Side-chain changes in a minibinder against a heavy-metal-associated domain

The target was a heavy-metal-associated domain-containing protein from a Myxococcales bacterium, possibly represented here by a single domain.

Target sequence: MTTTIHEVHGMTCGGCVNTLTKALERAFPEAKVKVTLEGGRAELEGPHEPAKVAEVVEGAGFDYAGPLEA

The starting minibinder had 83 residues: SDEEEEAAREIIEEILAMAEEAIAEAEESGLDEEEREEFLELFEILREEARKADDEEEAESLLKLFIRISRNFKEAVRRARRS

Here is the predicted structure of the unmutated complex.
């Protein structure tokens, strides 16, 4: 089971969290997505291409700050 | 307070108006289908989140996010026109 965790900056409210969550779910429909406002993290569990997460994060208007170890 | 509610409503109305314009622009943008749909979905999500927002801090956060996404969209359109 593939799990990746990513640091994301620029999320400041629940609406930001929801926006990123939906963008990631669209990009990775088979993955379980959990976005946390506190600490600025996006976690994806299940099938996905980890290299594409940064593109989705930046496209949704946030700053990708790198992968974290799961 | 009534003053904070009115400020939030003004920001939300601005976001809704700008999102409608951005959606129309994205539909006619000349971007490839995948990129166009990605921006359309983002603007539609922001419109819905703005409709749900009920305080000034959230409204201001959503406005900042809209500006970032709008900047990304305009840059993508400029790149597409050069090719």
């Amino acid at each position: 089971m593939t799990t990746t965790i990513h640091e994301v900056h620029g999320m400041t409210c629940g609406g930001c969290v929801n926006t990123l969550t939906k963008a990631l779910e669209r990009a990775f429909p088979e993955a379980k997505v959990k976005v946390t406002l506190e600490g600025g993290r996006a976690e994806l569990e299940g099938p996905h291409e980890p290299a594409k997460v940064a593109e989705v994060v930046e496209g949704a208007g946030f700053d990708y700050a790198g992968p974290l170890e799961a | 307070s009534d003053e904070e509610e009115e400020a939030a409503r003004e920001i939300i109305e601005e976001i809704l108006a700008m999102a409608e314009e951005a959606i129309a622009e994205a539909e006619e943008s000349g971007l490839d289908e995948e990129e166009r749909e990605e921006f359309l979905e983002l603007f539609e999500i922001l419109r819905e989140e703005a409709r749900k927002a009920d305080d000034e801090e959230e409204a201001e956060s959503l406005l900042k996010l809209f500006i970032r996404i709008s900047r990304n969209f305009k840059e993508a359109v400029r790149r597409a026109r050069r090719s």

The site on the target comprised a helical stretch from G15 to R26, helical residues E58 to A60, and loop residues including T12, C13, G61 and F62. The binder faced it with helices 2 and 3. All structures and outcomes described here were computed predictions, and none was measured in an experiment. Each candidate was made from the best design so far, the incumbent, and compared with it.

1. The change E41F replaced a binder glutamate in helix 2 that lay against target R26 and formed a salt bridge with it. In a word, predicted binding was better. The phenylalanine rested against both K22 and R26 of the target, suggesting that covering their long hydrocarbon stems was worth more than the charge pair. E41F was carried forward.

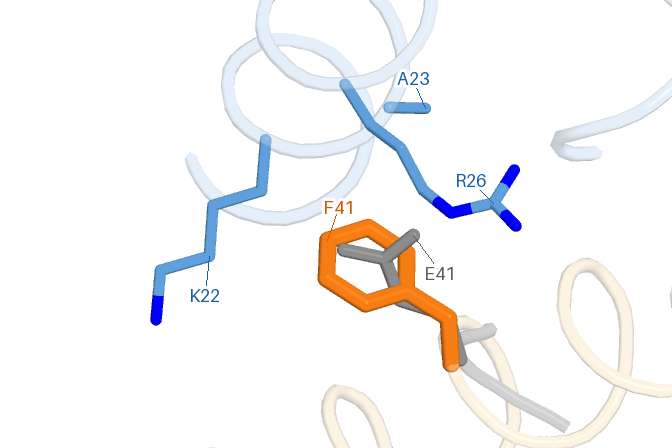
Binder change E41F beside target K22, A23 and R26, with the old side chain gray, the new one orange and target residues blue. In every panel, a dashed line is a polar contact in that particular model; some don't hold up in repeat predictions, and the text doesn't count them.

2. R68S shortened a helix 3 residue that touched target G61 and hydrogen-bonded to its backbone. For this binder, the change was predicted to be roughly binding-neutral, and the incumbent stayed. Serine preserved both interactions, which may explain why arginine's length and charge were dispensable.

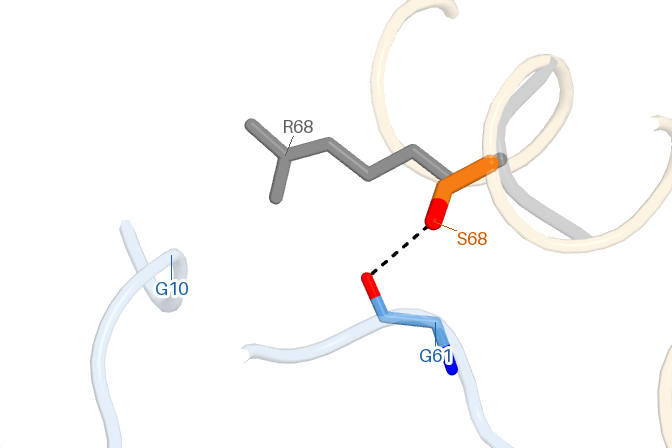
R68S with target G10 and G61.

3. F41L and L65V were made together. Binder F41 had covered target K22 and R26, while L65, in helix 3, nestled among target C16, T19, G61 and F62. Relative to the incumbent, predicted affinity decreased sharply. Of those partners, L41 kept only R26 and V65 only F62, and a salt bridge from binder E48 to target K22 disappeared. The smaller side chains probably filled the interface less well, though their effects could not be separated.

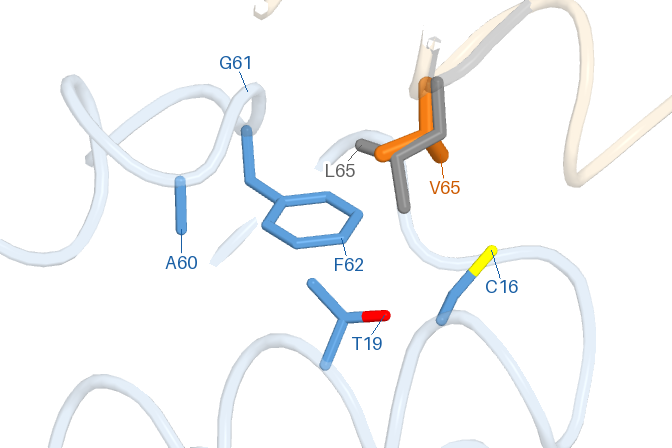
L65V with target C16, T19, A60, G61 and F62.

4. E48I replaced the helix 2 glutamate paired with target K22, and R68F replaced the arginine bonded to target G61. According to the model, the pair likely diminished binding greatly. I48 made no lasting contact, and F68 touched G61 without a hydrogen bond. Binder E58 gained a bond to the backbone of target G15, while binder N72 lost its bond to that of target E58. Giving up the polar interactions at 48 and 68 was a plausible cause.

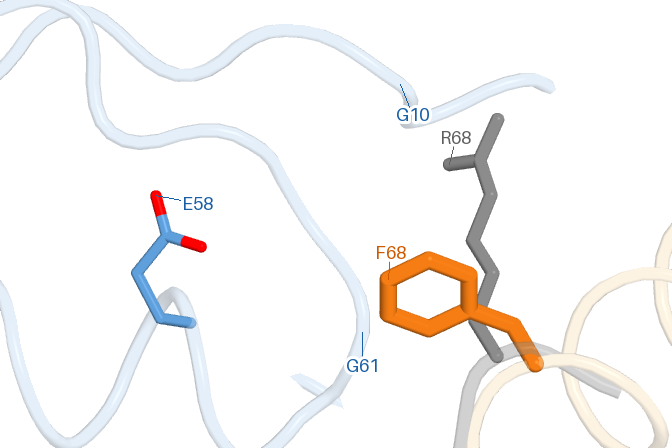
R68F with target G10, E58 and G61.

5. E49Q and E58K altered two binder glutamates: E49 lay against target G15 and N18, hydrogen-bonding to the latter, and E58 touched target C13. The sequence containing them was predicted to bind far more loosely. The complex could not be modelled reliably, so no contacts were available to explain the loss.

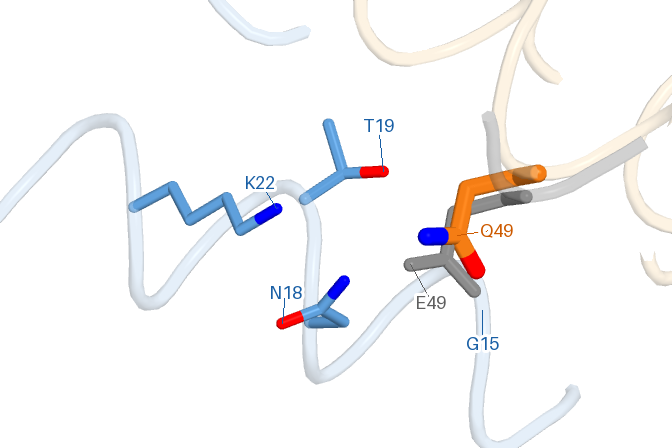
E49Q with target G15, N18, T19 and K22.

6. E34D shortened a helix 2 residue that only grazed target R26, and L65K replaced the leucine among target C16, T19, G61 and F62. With both introduced, binding was expected to weaken greatly. No dependable bound arrangement emerged. Placing a charge in a largely nonpolar patch was a likely penalty, although L65K was not tested alone.

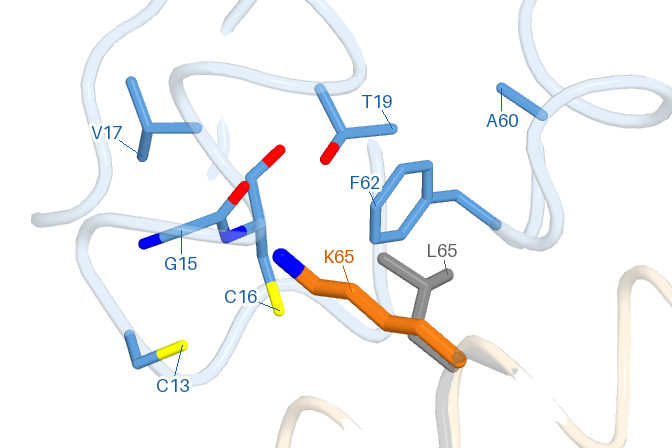
L65K, laid onto the earlier design's pose, with target residues including C16, T19, A60 and F62.

7. This candidate combined E38T, I45V and L46Q in helix 2 with S61D in helix 3. Binder E38 and L46 had only brushed target R26 and T19, respectively; I45 lay against target T19 and K22; and S61 bonded to target T12 and touched C13. The predicted outcome, in a word, was better. T38 now hydrogen-bonded to R26 and Q46 to T19, V45 kept its predecessor's partners, and D61 added packing against T12. Binder E49 gained a salt bridge to target K22, although binder K52 brought a like charge near that lysine. The added polar interactions may have produced the gain, and all four changes were carried forward as a group.

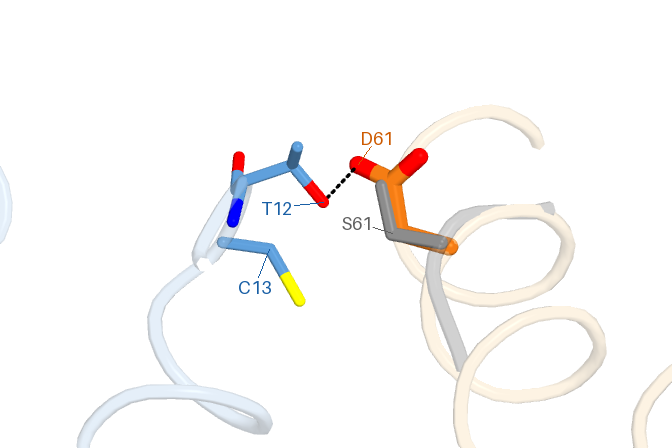
S61D with target T12 and C13.

8. E37K, E48Q, K52S and L65R came together. Binder E37 had a backbone hydrogen bond to target R26, E48 paired with target K22, K52 sat near that same lysine, and L65 filled the patch around target C16. Computed affinity fell far below the incumbent's. R65 lost target T19, as did binder Q46, and target K22 lost its salt bridges and its packing with binder V45. New contacts, including a salt bridge from binder R68 to target E58, evidently did not compensate. Both the charge at 65 and the looser hold on K22 were plausible causes.

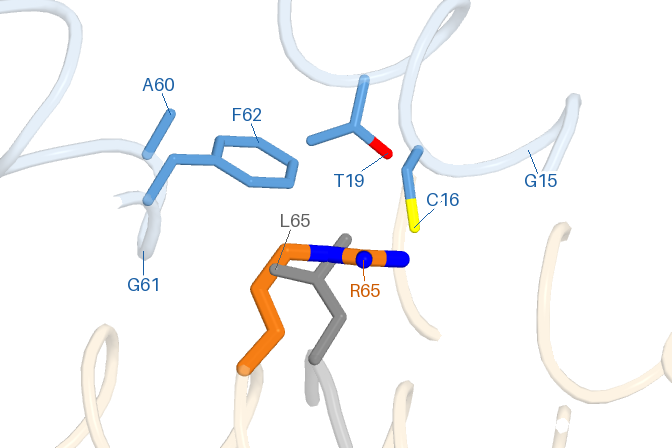
L65R with target residues including C16, T19, G61 and F62.

9. E5R reversed a charge in helix 1, at a position with no persistent target contact. The model indicated that it likely had little effect on binding, and it was not kept. The arginine also stayed clear of the target, presumably too distant to matter.

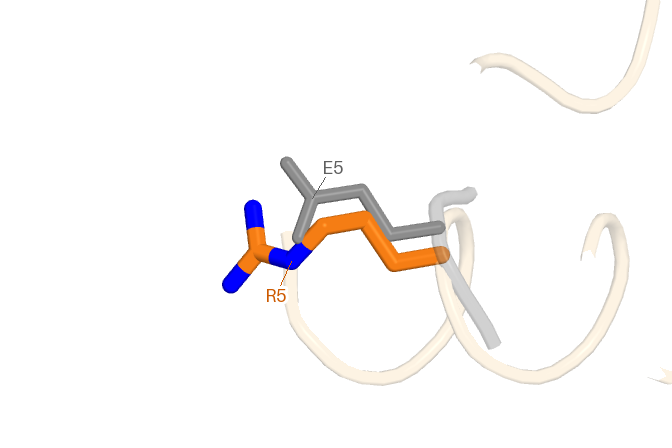
E5R, with no target residue near enough to draw.

10. E60Q neutralized a binder residue in helix 3 that did not steadily engage the target. The resulting sequence bound with about the same predicted tightness, so the incumbent stood. Glutamine found no partner either, consistent with a position outside the helix's binding face.

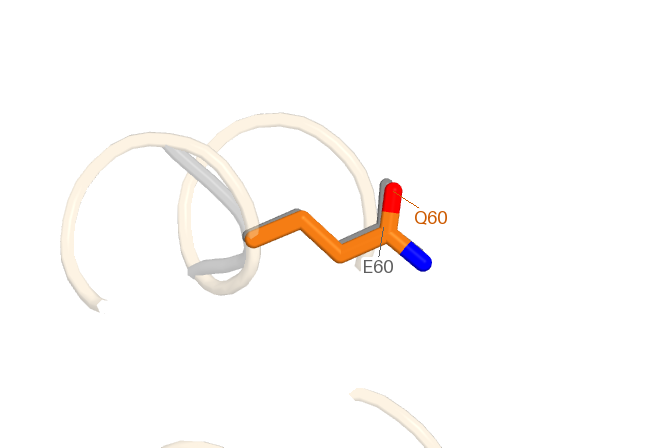
E60Q, with no target residue within drawing range.

11. V45S, E49Y, K52N and E58S were combined. Binder V45 had touched target T19 and K22, E49 engaged target G15, N18 and K22, K52 lay near target K22, and E58 met target C13. Once these were introduced, binding was predicted to weaken severely. The binder could not be placed with confidence, leaving the cause uncertain. As in candidate 5, binder E49 and E58 had both been replaced, hinting that at least one mattered.

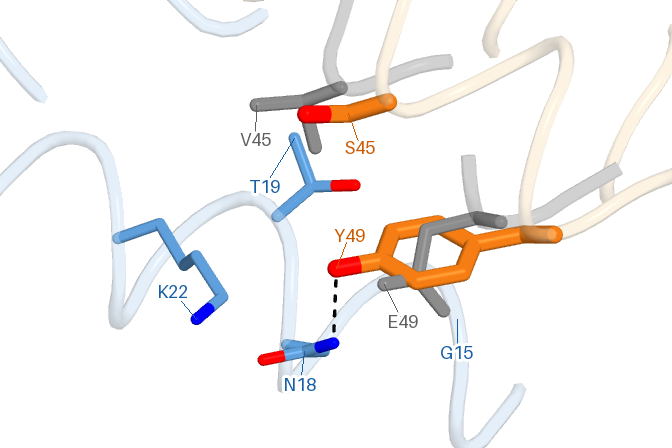
E49Y and V45S with target G15, N18, T19 and K22.

12. L42Y enlarged a helix 2 residue that rested on target A60. The prediction could be summed up as neutral, and leucine was retained. Tyrosine reached target A23 and G59 as well as A60, so there appeared to be room for a ring, but the wider contact brought no evident benefit.

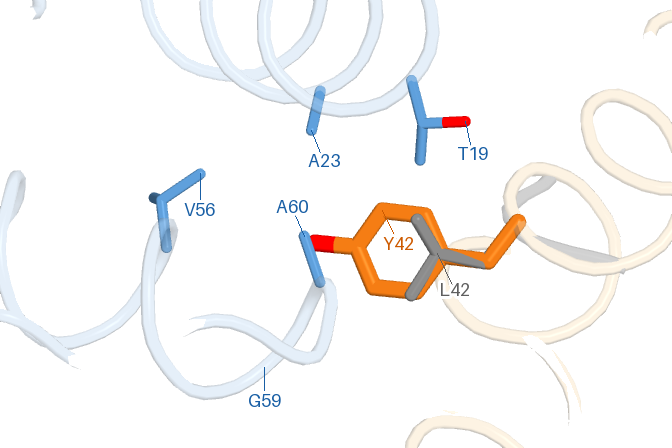
L42Y with target residues including A23, G59 and A60.

13. E37L replaced the helix 2 glutamate that had a backbone hydrogen bond to target R26. The change was essentially binding-neutral in the model and was not adopted. Leucine only skimmed R26, suggesting that the bond contributed little.

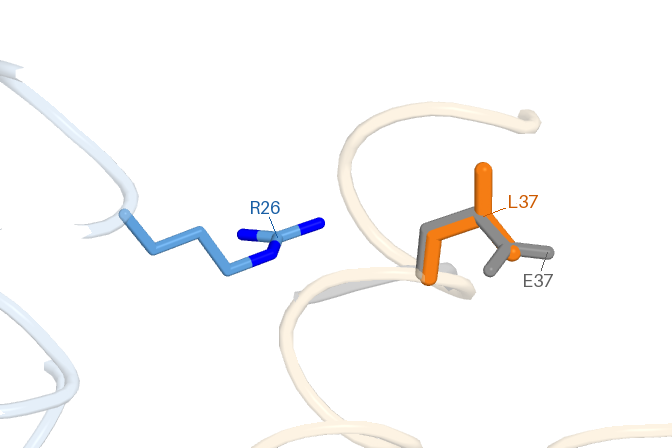
E37L with target R26.

14. F41N, L42R, V45I and E48D all fell in helix 2. Binder F41 had covered target K22 and R26, L42 met target A60, V45 touched target T19 and K22, and E48 paired with K22. Against the incumbent, predicted affinity dropped steeply. R42 gained a bond to the backbone of target G59, and I45 kept valine's partners. However, target K22 lost its contact with position 41 and its salt bridges to positions 48 and 49, which probably contributed to the decline.

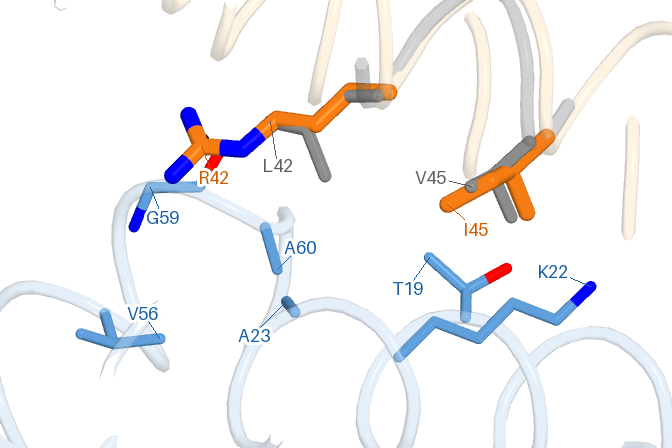
L42R and V45I with target residues including T19, K22, G59 and A60.

15. L62N put a polar amide in place of a helix 3 leucine lying against target C13 and G15. By the model's account, it likely diminished binding. Asparagine scarcely reached either residue; binder E58 also lost target C13, and binder D61 lost target T12, although F41 gained target A23. This isolated change suggested that leucine both covered the surface and helped seat its neighbors against the target loop.

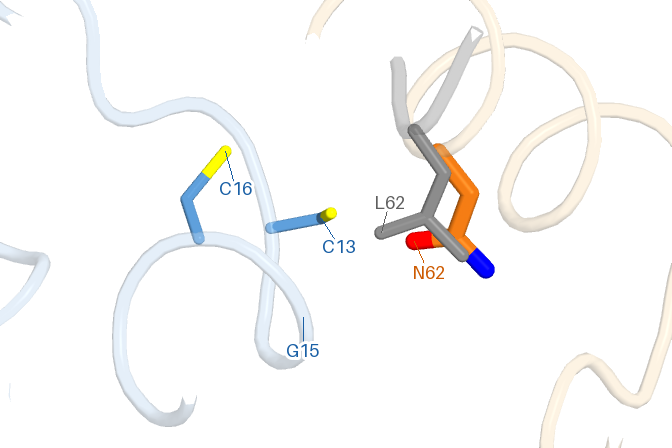
L62N with target C13, G15 and C16.

16. I12V trimmed a helix 1 residue with no stable target contact, and N72V replaced a helix 3 asparagine bonded to the backbones of target E58 and G59. The sequence containing both bound with nearly unchanged computed tightness and was not kept. V12 remained out of contact, V72 only grazed those residues, and binder D61 lost its packing against target T12. The asparagine's bonds thus seemed dispensable, perhaps because water could replace them.

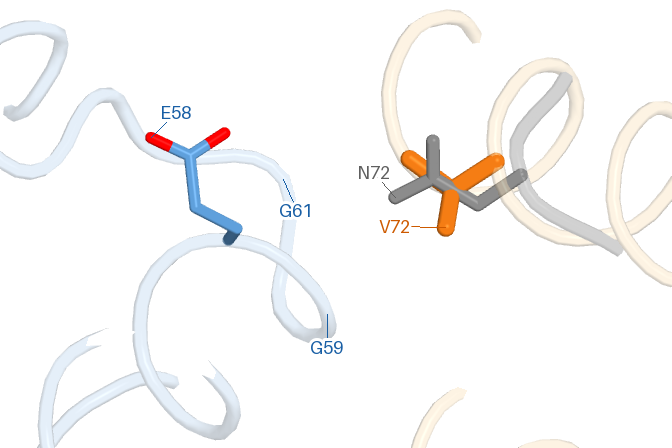
N72V with target E58, G59 and G61.

17. E37K, E58D, D61E and L65I were made together. Binder E37 had its backbone bond to target R26, E58 touched target C13, D61 engaged target T12 and C13, and L65 lay among target C16, T19, G61 and F62. With these changes in place, binding was expected to weaken greatly. The bonds to R26 and T12 survived, but D58 hardly reached C13, E61 lost it, and I65 lost T19 and G61. Although the helix 3 changes preserved chemical character, their altered lengths and branching probably spoiled the fit.

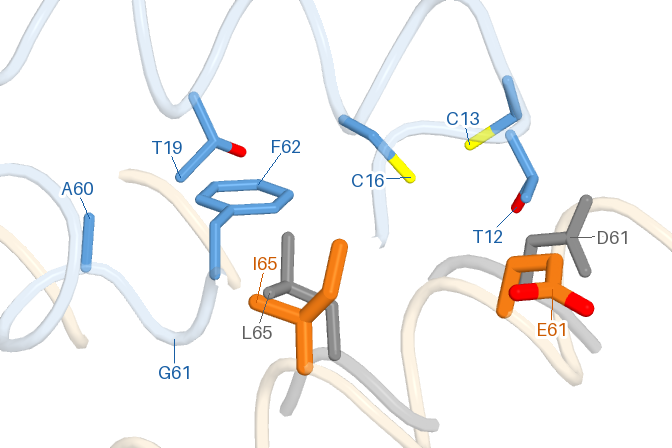
L65I and D61E with target residues including T12, C13, C16, T19 and F62.

18. A7R, in helix 1, and G30I, in a loop, changed binder residues that had no sustained contact with the target. In a word, the prediction was better, and both were carried forward. Neither new side chain engaged the target steadily, so the contacts did not explain the gain.

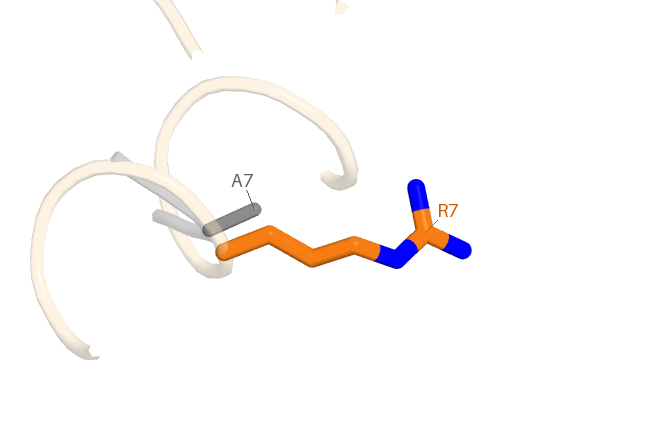
A7R, with no target residue close enough to show.

Candidate 18 was the best design overall. It carried A7R, G30I, E38T, E41F, I45V, L46Q and S61D, had a confidently modelled interface, and was predicted to bind far better than the start.

Final sequence: SDEEEERAREIIEEILAMAEEAIAEAEESILDEEERETFLFLFEVQREEARKADDEEEAEDLLKLFIRISRNFKEAVRRARRS

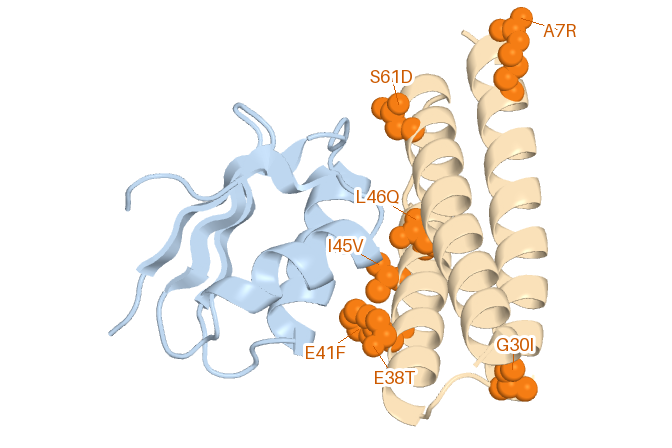
The final complex, with the target pale blue, the binder pale orange and side chains that differ from the start as orange spheres.

The predictions favored a binder with a closely fitted nonpolar center: L65 among target C16, T19, G61 and F62, L62 against target C13 and G15, and F41 across target K22 and R26. Binder V45 and L42 extended that surface, with tyrosine also tolerated at 42. Single changes supported F41 and L62 directly, whereas L65 was only replaced alongside other changes, always with a large predicted loss.

Around this center, the favored designs offered polar partners: binder T38 for target R26, Q46 for target T19, D61 for target T12, and E48 and E49 for target K22, with binder E58 beside target C13. The evidence for these came from grouped changes. Binder positions 37, 68 and 72 were more forgiving, accepting leucine, serine and valine, respectively. The predictions argued against charged or beta-branched residues at binder position 65, a small polar residue at 62, replacing binder E49 and E58 together, and stripping target K22 of its aromatic cover and acidic partners.